# Designing a minibinder against a TlpA family reductase

The target is a TlpA family protein disulfide reductase from Rikenellaceae.

Target sequence: MTMKKILALLCGVMAFGMSYAATPESNSSIDVGDKYIDIALATEDGKVVAVSDLLAEGKWVLIDFWATWCGPCRAEIPHLVAAYEKFAPKGFEIYGVSLCGPGRENAWRRFIAENEMTWTNVWGYDESRQCPAAEAYGVEYIPSNFLVSPDGEIVAIGLRGEDIEKTLAKYIE

Starting binder sequence: MSKKDWLKSQGYFGDNYDESNVKPDEELIAVISPDKGISEEDAEDMLAFADPEATMKKDKDGNYYGVRKKR

Structure prediction before any mutation:
Amino acid sequence: MTMKKILALLCGVMAFGMSYAATPESNSSIDVGDKYIDIALATEDGKVVAVSDLLAEGKWVLIDFWATWCGPCRAEIPHLVAAYEKFAPKGFEIYGVSLCGPGRENAWRRFIAENEMTWTNVWGYDESRQCPAAEAYGVEYIPSNFLVSPDGEIVAIGLRGEDIEKTLAKYIE
Amino acid sequence: MSKKDWLKSQGYFGDNYDESNVKPDEELIAVISPDKGISEEDAEDMLAFADPEATMKKDKDGNYYGVRKKR
């Protein structure tokens, strides 16, 4: 009988010659002041858009990890809509990385259209049902977000509710 | 907060599970009670976020068991 809490973790670590089993952990700590990690994923119409493409246009980018099944994510949508309406004309973009579940692409597209999520929305899952972008950013819960300056610096993390607009106002006139 | 801690905060916690629903070649990821009002599709998608190799079972009482195969 395998001990569920104790042995599974240790065995997994040993299996991979992880002389520094901390590779994912050493890469998962994202703090304010760090450089962003680029993401290049497909939009609802299949075109690939990278965060770097948006930054090259001089935009501030809020990378937002969310899903339709996530109640707290849905509660943030009105705040994101309001922030986008106010700041998009001033060079702000939202890069919404969807974790809505493999195979839910059509429901995702419908939800985006019905909820005025008119910013850049991309599909987060690969064919292996994993999201490397979420792993790279150390995302272990949603909603999670990262505000990136046009120079590629992360200037804010975990913005919620009113703090979205308040923080954008500090950086974007 | 870890994915497991986050699942717990949503009321999806595996402490009160029936081990007979988990095969010897499986690991339990989460148990989601029907009392939470979550749809089967949302439970499945939530489990996919927590563990991309997890699959879901449903017992006779309507509980969803997220499990992954060992090897």
């Amino acid at each position: 009988m395998t001990m569920k809490k104790i042995l599974a973790l240790l065995c997994g670590v040993m299996a991979f010659g992880m002389s520094y089993a901390a590779t994912p952990e050493s890469n998962s700590s994202i703090d304010v002041g760090d450089k962003y990690i680029d993401i290049a994923l497909a939009t609802e119409d299949g075109k690939v858009v990278a965060v770097s493409d948006l930054l090259a246009e001089g935009k501030w980018v809020l990378i937002d990890f969310w899903a339709t099944w996530c109640g707290p994510c849905r509660a943030e949508i009105p705040h994101l809509v309001a922030a986008y309406e106010k700041f998009a004309p001033k060079g702000f973009e939202i890069y919404g990385v969807s974790l809505c579940g493999p195979g839910r692409e059509n429901a995702w597209r419908r939800f985006i259209a019905e909820n005025e999520m008119t910013w850049t929305n991309v599909w987060g899952y690969d064919e292996s049902r994993q999201c490397p972008a979420a792993e790279a950013y150390g995302v272990e819960y949603i909603p999670s977000n990262f505000l990136v300056s046009p120079d590629g610096e992360i200037v804010a993390i975990g913005l919620r509710g009113e703090d979205i607009e308040k923080t954008l106002a500090k950086y974007i006139e | 907060m870890s994915k497991k801690d986050w699942l717990k905060s949503q009321g999806y916690f595996g402490d009160n599970y029936d081990e007979s629903n988990v095969k010897p070649d499986e690991e339990l990821i989460a148990v989601i009670s029907p009392d939470k009002g979550i749809s089967e599709e949302d439970a499945e998608d939530m489990l996919a976020f927590a563990d991309p190799e997890a699959t879901m079972k449903k017992d006779k009482d309507g509980n969803y068991y997220g499990v992954r195969k060992k090897r």

All structures and effects here come from comparing computed predictions of the interface, not from measurement.

## The second helix and target R104

Round 1 makes three substitutions in the binder's second helix: D42L, D45Y and A48V. D42 rests against target W69, D45 touches target W69 and G101 and forms a salt bridge with R104, and A48 meets target P102. Computed binding drops sharply. No reliable binding arrangement emerges. A bulky tyrosine may crowd this surface, but its effect cannot be separated from the other two.

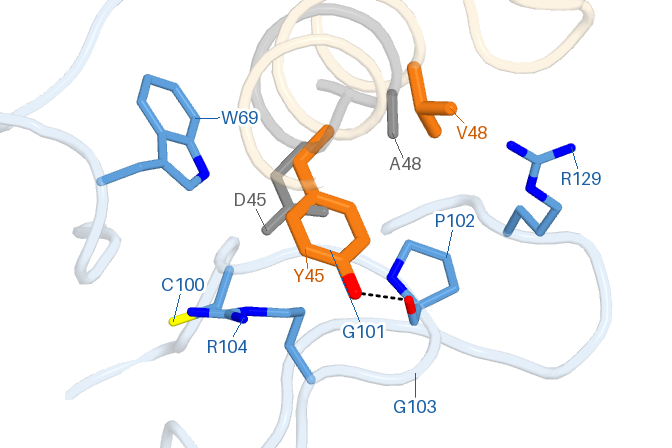
D45Y and A48V near target W69, P102 and R104, with old side chains gray, new ones orange and target residues blue. Here and below, any dashes link polar atoms that lie close in one sampled model; some don't hold up in repeat predictions, and the text doesn't count them.

Round 2 returns to the starting design with D45I, A54V and K70R. Of these binder residues, only D45 steadily contacts the target, while A54 and K70 lie in loops. The variant ranks far lower and cannot be placed with confidence. Branched, nonpolar isoleucine may fit poorly beside the target's backbone and R104, though the loop substitutions could also contribute.

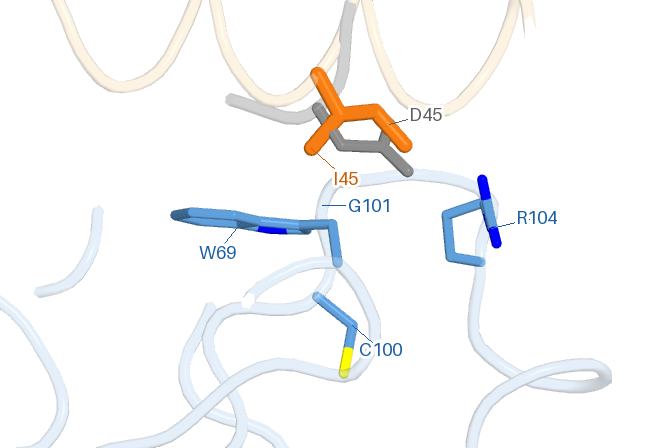
D45I beside target W69, C100, G101 and R104.

## The first helix and its neighbors

Round 3 combines W6M in the first helix with E41D and E44Y in the second. Binder W6 lies against target W69 and Y141, and both glutamates form salt bridges with target R104. Computed binding goes down, and the binder's position becomes uncertain. Losing the broad tryptophan ring is one plausible cause, and disturbing the charge pairs is another.

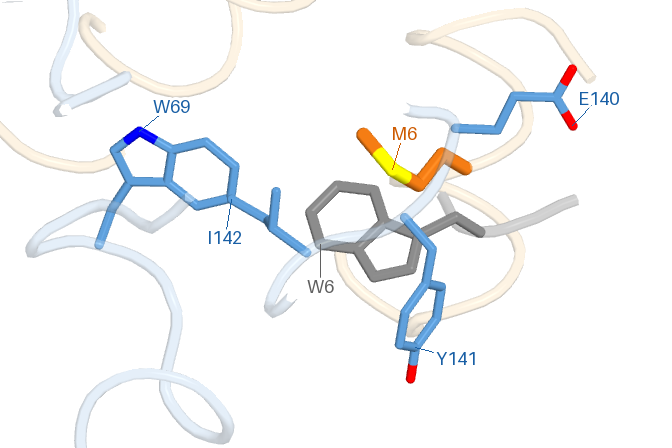
W6M among target W69, E140, Y141 and I142.

In round 4, K3E reverses the charge of a first-helix lysine that leans on target E140. This design ranks far below the start. There is no dependable model of its contacts, but repulsion between the two glutamates is a likely explanation.

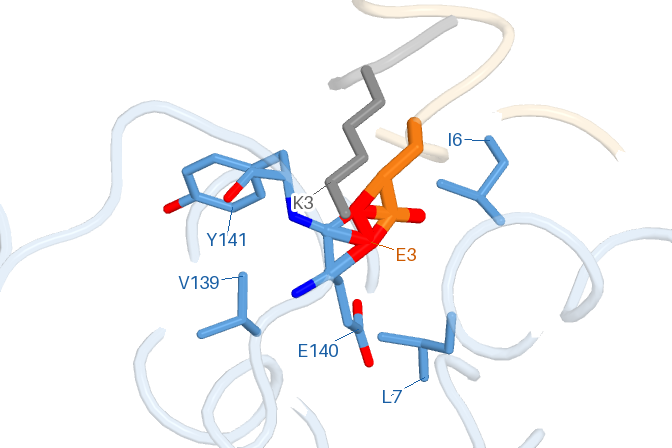
K3E near target V139, E140 and Y141.

Round 5 tries Q10F, at a first-helix position that only grazes target P72. The result is a lower rank, with no well-defined complex. This peripheral site may offer no pocket for a large nonpolar ring.

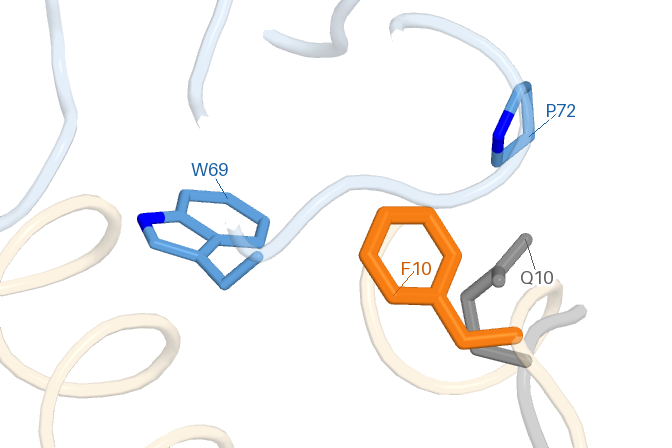
Q10F overlaid on the earlier design's pose, near target W69 and P72.

## The surface from target P102 to Y141

Round 6 introduces A48F in the second helix, where the alanine touches only target P102. Computed binding goes up, and this becomes the best design so far. F48 keeps the P102 contact and extends to target Y125 and R129. The ring probably covers surface that a methyl group cannot reach, since proline, tyrosine and the long side chain of arginine all make good partners for an aromatic group. The gain comes even though binder K3 loses its contact with target E140, and binder P52 its contact with target Q130.

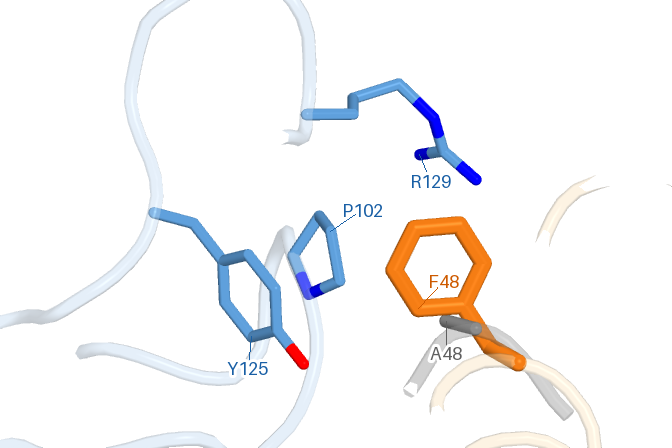
A48F with target P102, Y125 and R129.

With F48 carried forward, round 7 tests F49A next door. Binder F49 sits among target W69, L99, E140 and Y141. Computed binding falls steeply, leaving no trustworthy placement. Removing the ring probably leaves a gap in a largely hydrophobic part of the interface.

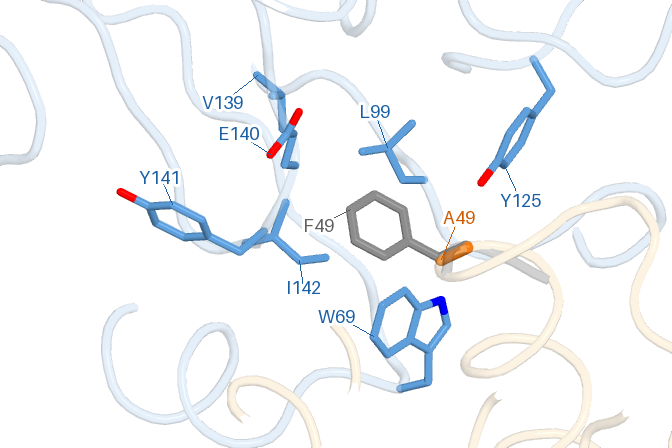
F49A overlaid on the earlier design's pose, among target W69, L99, Y141 and I142.

Round 8 applies K3R, D35K and D45S. In the best design so far, neither K3 nor the loop residue D35 has a steady target contact, while D45 touches target W69, C100 and G101 and pairs with the charge of R104. The variant ranks far higher, and all three substitutions are kept.

Binder R3 forms a salt bridge with target E135 and a hydrogen bond to the backbone of V139. It also lies against target E140, with a backbone hydrogen bond there. Binder S45 stays against target W69 and hydrogen-bonds to R104 and the backbone of C100. Binder L7 and Y12 now reach target W69, and Y12 bonds to the backbone of G71. Meanwhile, binder E41 loses its salt bridge and F49 its contact with target E140. A small polar serine may let the helix settle more closely, but this round cannot assign the gain to any one substitution.

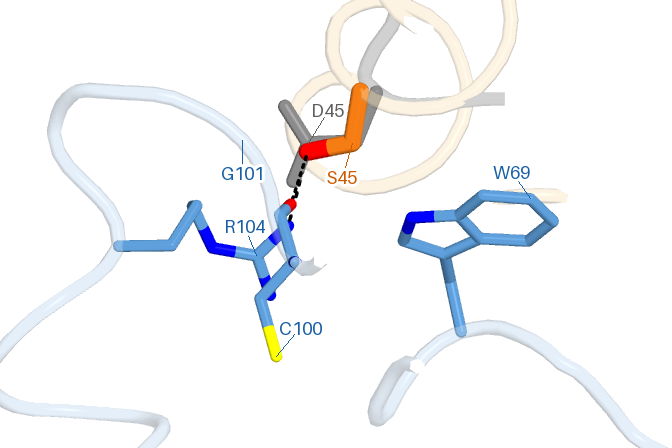
D45S beside target W69, C100, G101 and R104.

Round 9 makes F49M in this new background, where the phenylalanine contacts target W69, L99 and I142. The design ranks far lower, and its docking is uncertain. Methionine is hydrophobic but flexible, so the site appears to need the shape of a flat, rigid ring as well as nonpolar character.

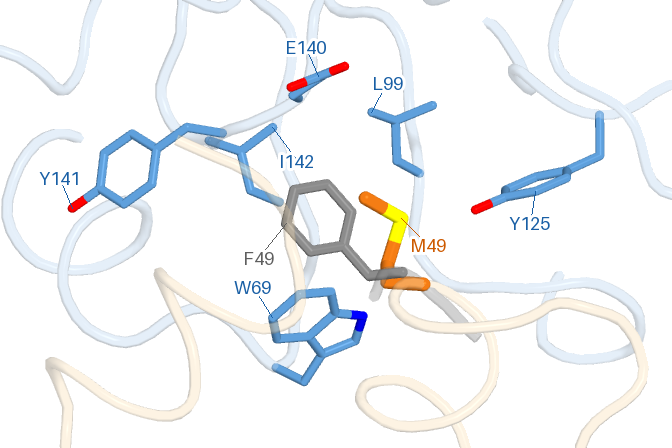
F49M among target W69, L99, Y141 and I142.

## The rim and the binder's loops

Round 10 tests E41H, at a second-helix residue linked to target R104 by a backbone hydrogen bond. Computed binding declines. H41 rests against R104, and binder S45 loses its hydrogen bond to that arginine. The histidine may displace R104, and it also removes a complementary negative charge.

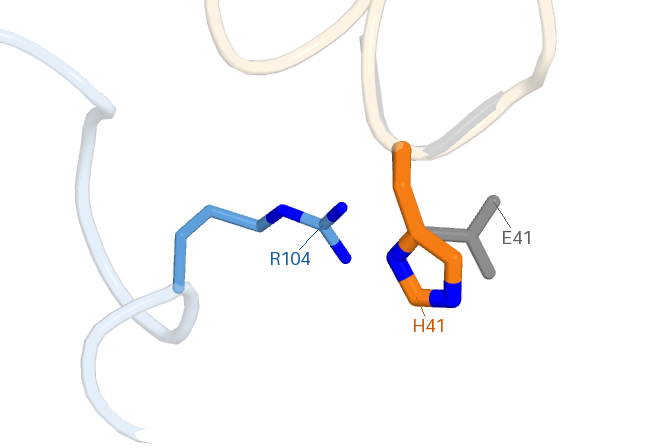
E41H beside target R104.

Round 11 makes S33N in a binder loop that has no lasting contact with the target. The variant ranks higher and becomes the best design so far. N33 has no steady target contact either, so the contacts do not explain the gain.

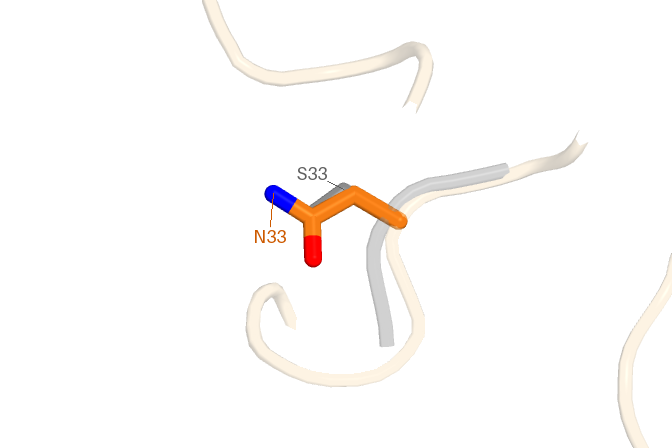
S33N, with no target residue close enough to be drawn.

Keeping N33, round 12 tries M1R at the binder's N terminus, where methionine just brushes target E140. Computed binding is essentially unchanged, and the substitution is not retained. R1 likewise only skims E140, probably too loosely for its charge to help.

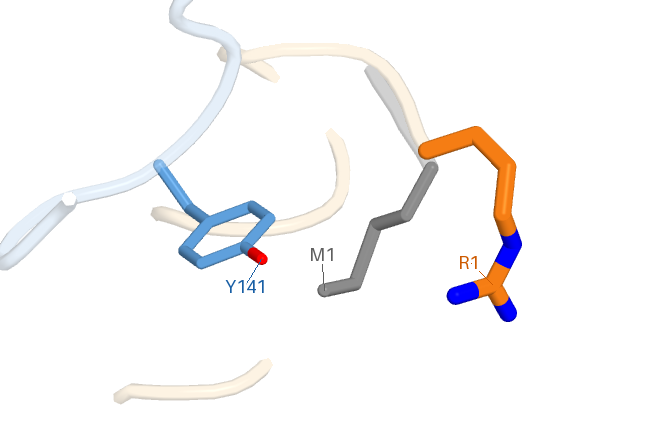
M1R near target Y141.

## The target's acidic patch and adjoining hydrophobic surface

Round 13 combines R3S, E41N and M46R. Binder R3 engages target E135, V139 and E140, binder E41 contacts target R104, and binder M46 lies against target W69. A large fall in computed binding follows, with no convincing bound structure. Serine removes a positive charge from an acidic neighborhood, and arginine replaces a nonpolar partner of W69. Either could be costly, as could E41N.

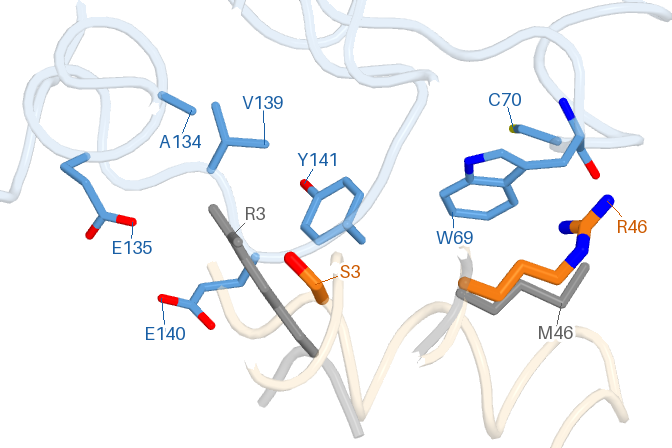
R3S and M46R overlaid on the earlier design's pose, near target W69, E135, V139 and E140.

Round 14 makes R3K alone, replacing the arginine that bridges to target E135 and hydrogen-bonds with V139 and E140. The two designs rank about level, and R3 stays. K3 touches E140 but makes none of those polar bonds, which suggests that positive charge matters more here than any particular bond. It also hints that K3R was not the main source of the gain in round 8.

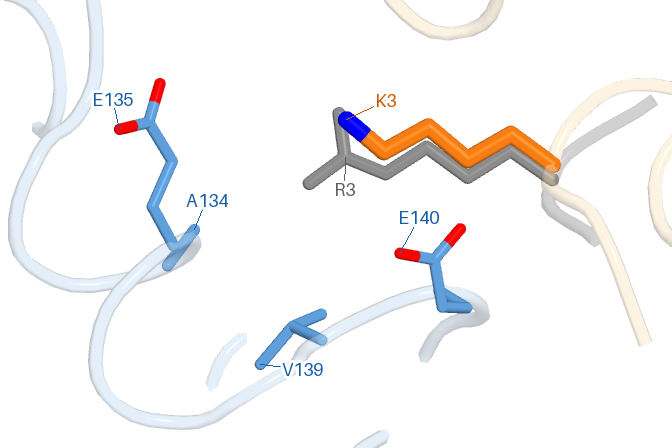
R3K near target E135, V139 and E140.

Round 15 puts R3H at the same site, facing target E135, V139 and E140. Computed binding goes down sharply. H3 preserves the V139 backbone hydrogen bond and still touches E140, but the salt bridge is gone, and binder Y12 loses contact with target W69. Histidine is mostly uncharged at neutral pH, and its hydrogen bond apparently cannot make up for the missing charge.

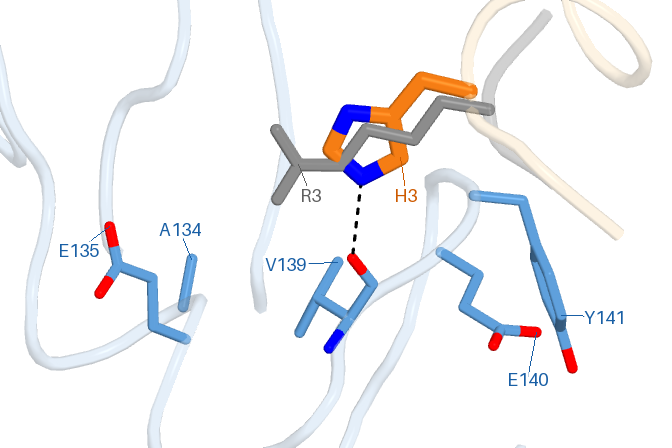
R3H near target E135, V139, E140 and Y141.

In round 16, R3E replaces the binder's partner for target E135 and E140 with glutamate. It ranks far below the best design so far. E3 makes a backbone-to-backbone hydrogen bond with E140 but brings two negative charges close together, and binder S45 loses its bond to target R104. Repulsion is a likely contributor, as in round 4.

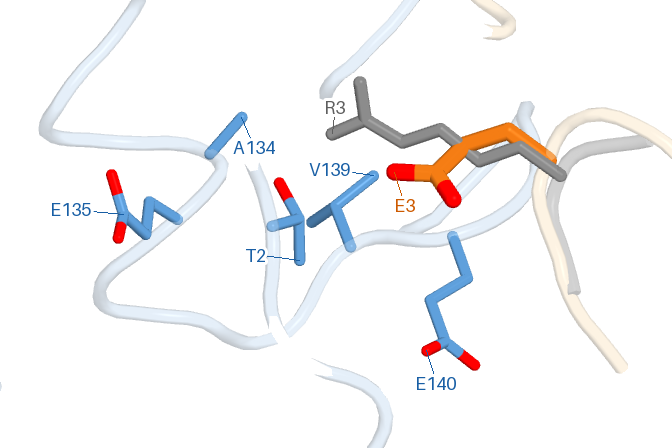
R3E near target E135, V139 and E140.

Round 17 tries R3Q, exchanging the arginine paired with target E135 for a neutral polar side chain. Computed binding is much lower. Q3 merely rests against target E140, as lysine does in round 14. Similar contacts with such different outcomes point to positive charge as the deciding property.

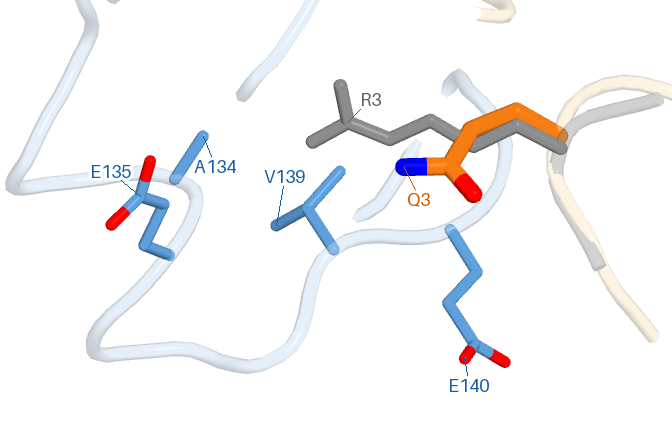
R3Q near target E135, V139 and E140.

Round 18 makes F49K, where the binder's ring lies against target W69 and I142. The variant ranks far lower and has no reliable position on the target. Lysine probably fails to fill the ring's space, and burying its charge would add a further penalty.

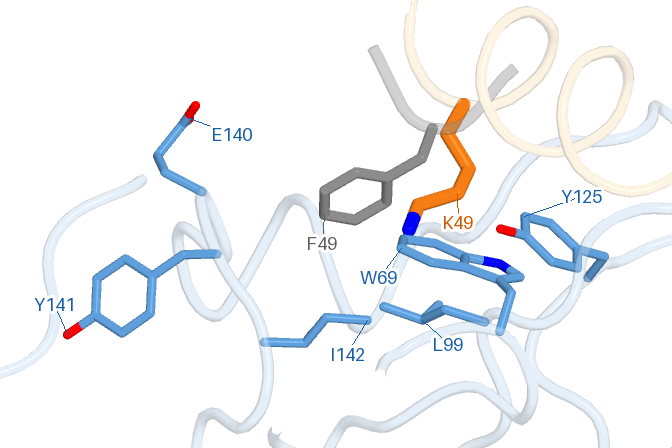
F49K overlaid on the earlier design's pose, among target W69, L99, Y141 and I142.

## The interface as a whole

The best design overall comes from round 11 and carries K3R, S33N, D35K, D45S and A48F. It ranks far above the start, and its interface is predicted with confidence.

Final binder sequence: MSRKDWLKSQGYFGDNYDESNVKPDEELIAVINPKKGISEEDAESMLFFADPEATMKKDKDGNYYGVRKKR

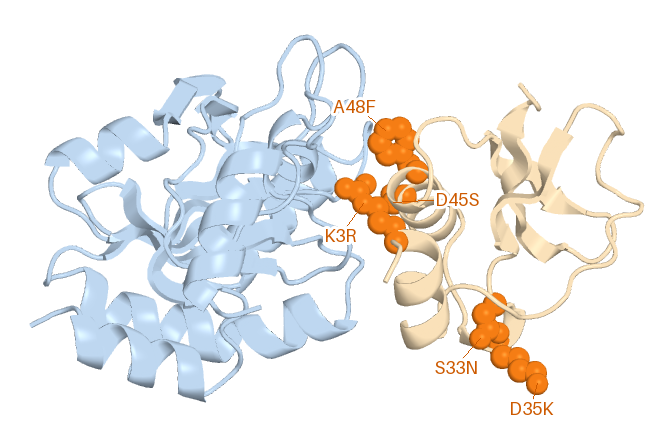
The final complex, with the target pale blue, the binder pale orange and side chains that differ from the start as orange spheres.

The predictions favor a binder that surrounds target W69 with aromatic and nonpolar side chains, here W6, L7, Y12, M46 and F49. Binder position 49 strongly prefers phenylalanine to alanine, methionine or lysine. Phenylalanine is also favored over alanine at position 48, where it reaches target P102, Y125 and R129.

Around this core, the predictions favor arginine or lysine at binder position 3, facing target E135 and E140. Near target R104, the best design has acidic E41 and D42 and a small hydrogen-bonding serine at position 45, although neither S45 nor K35 is tested alone. Binder N33 helps for reasons the contacts do not reveal.

The choices to avoid, according to these predictions, are a neutral or negative residue at binder position 3, phenylalanine at 10, histidine at 41 and loss of the ring at 49. Bulky residues at 45 are also suspect, though that evidence comes only from combined substitutions.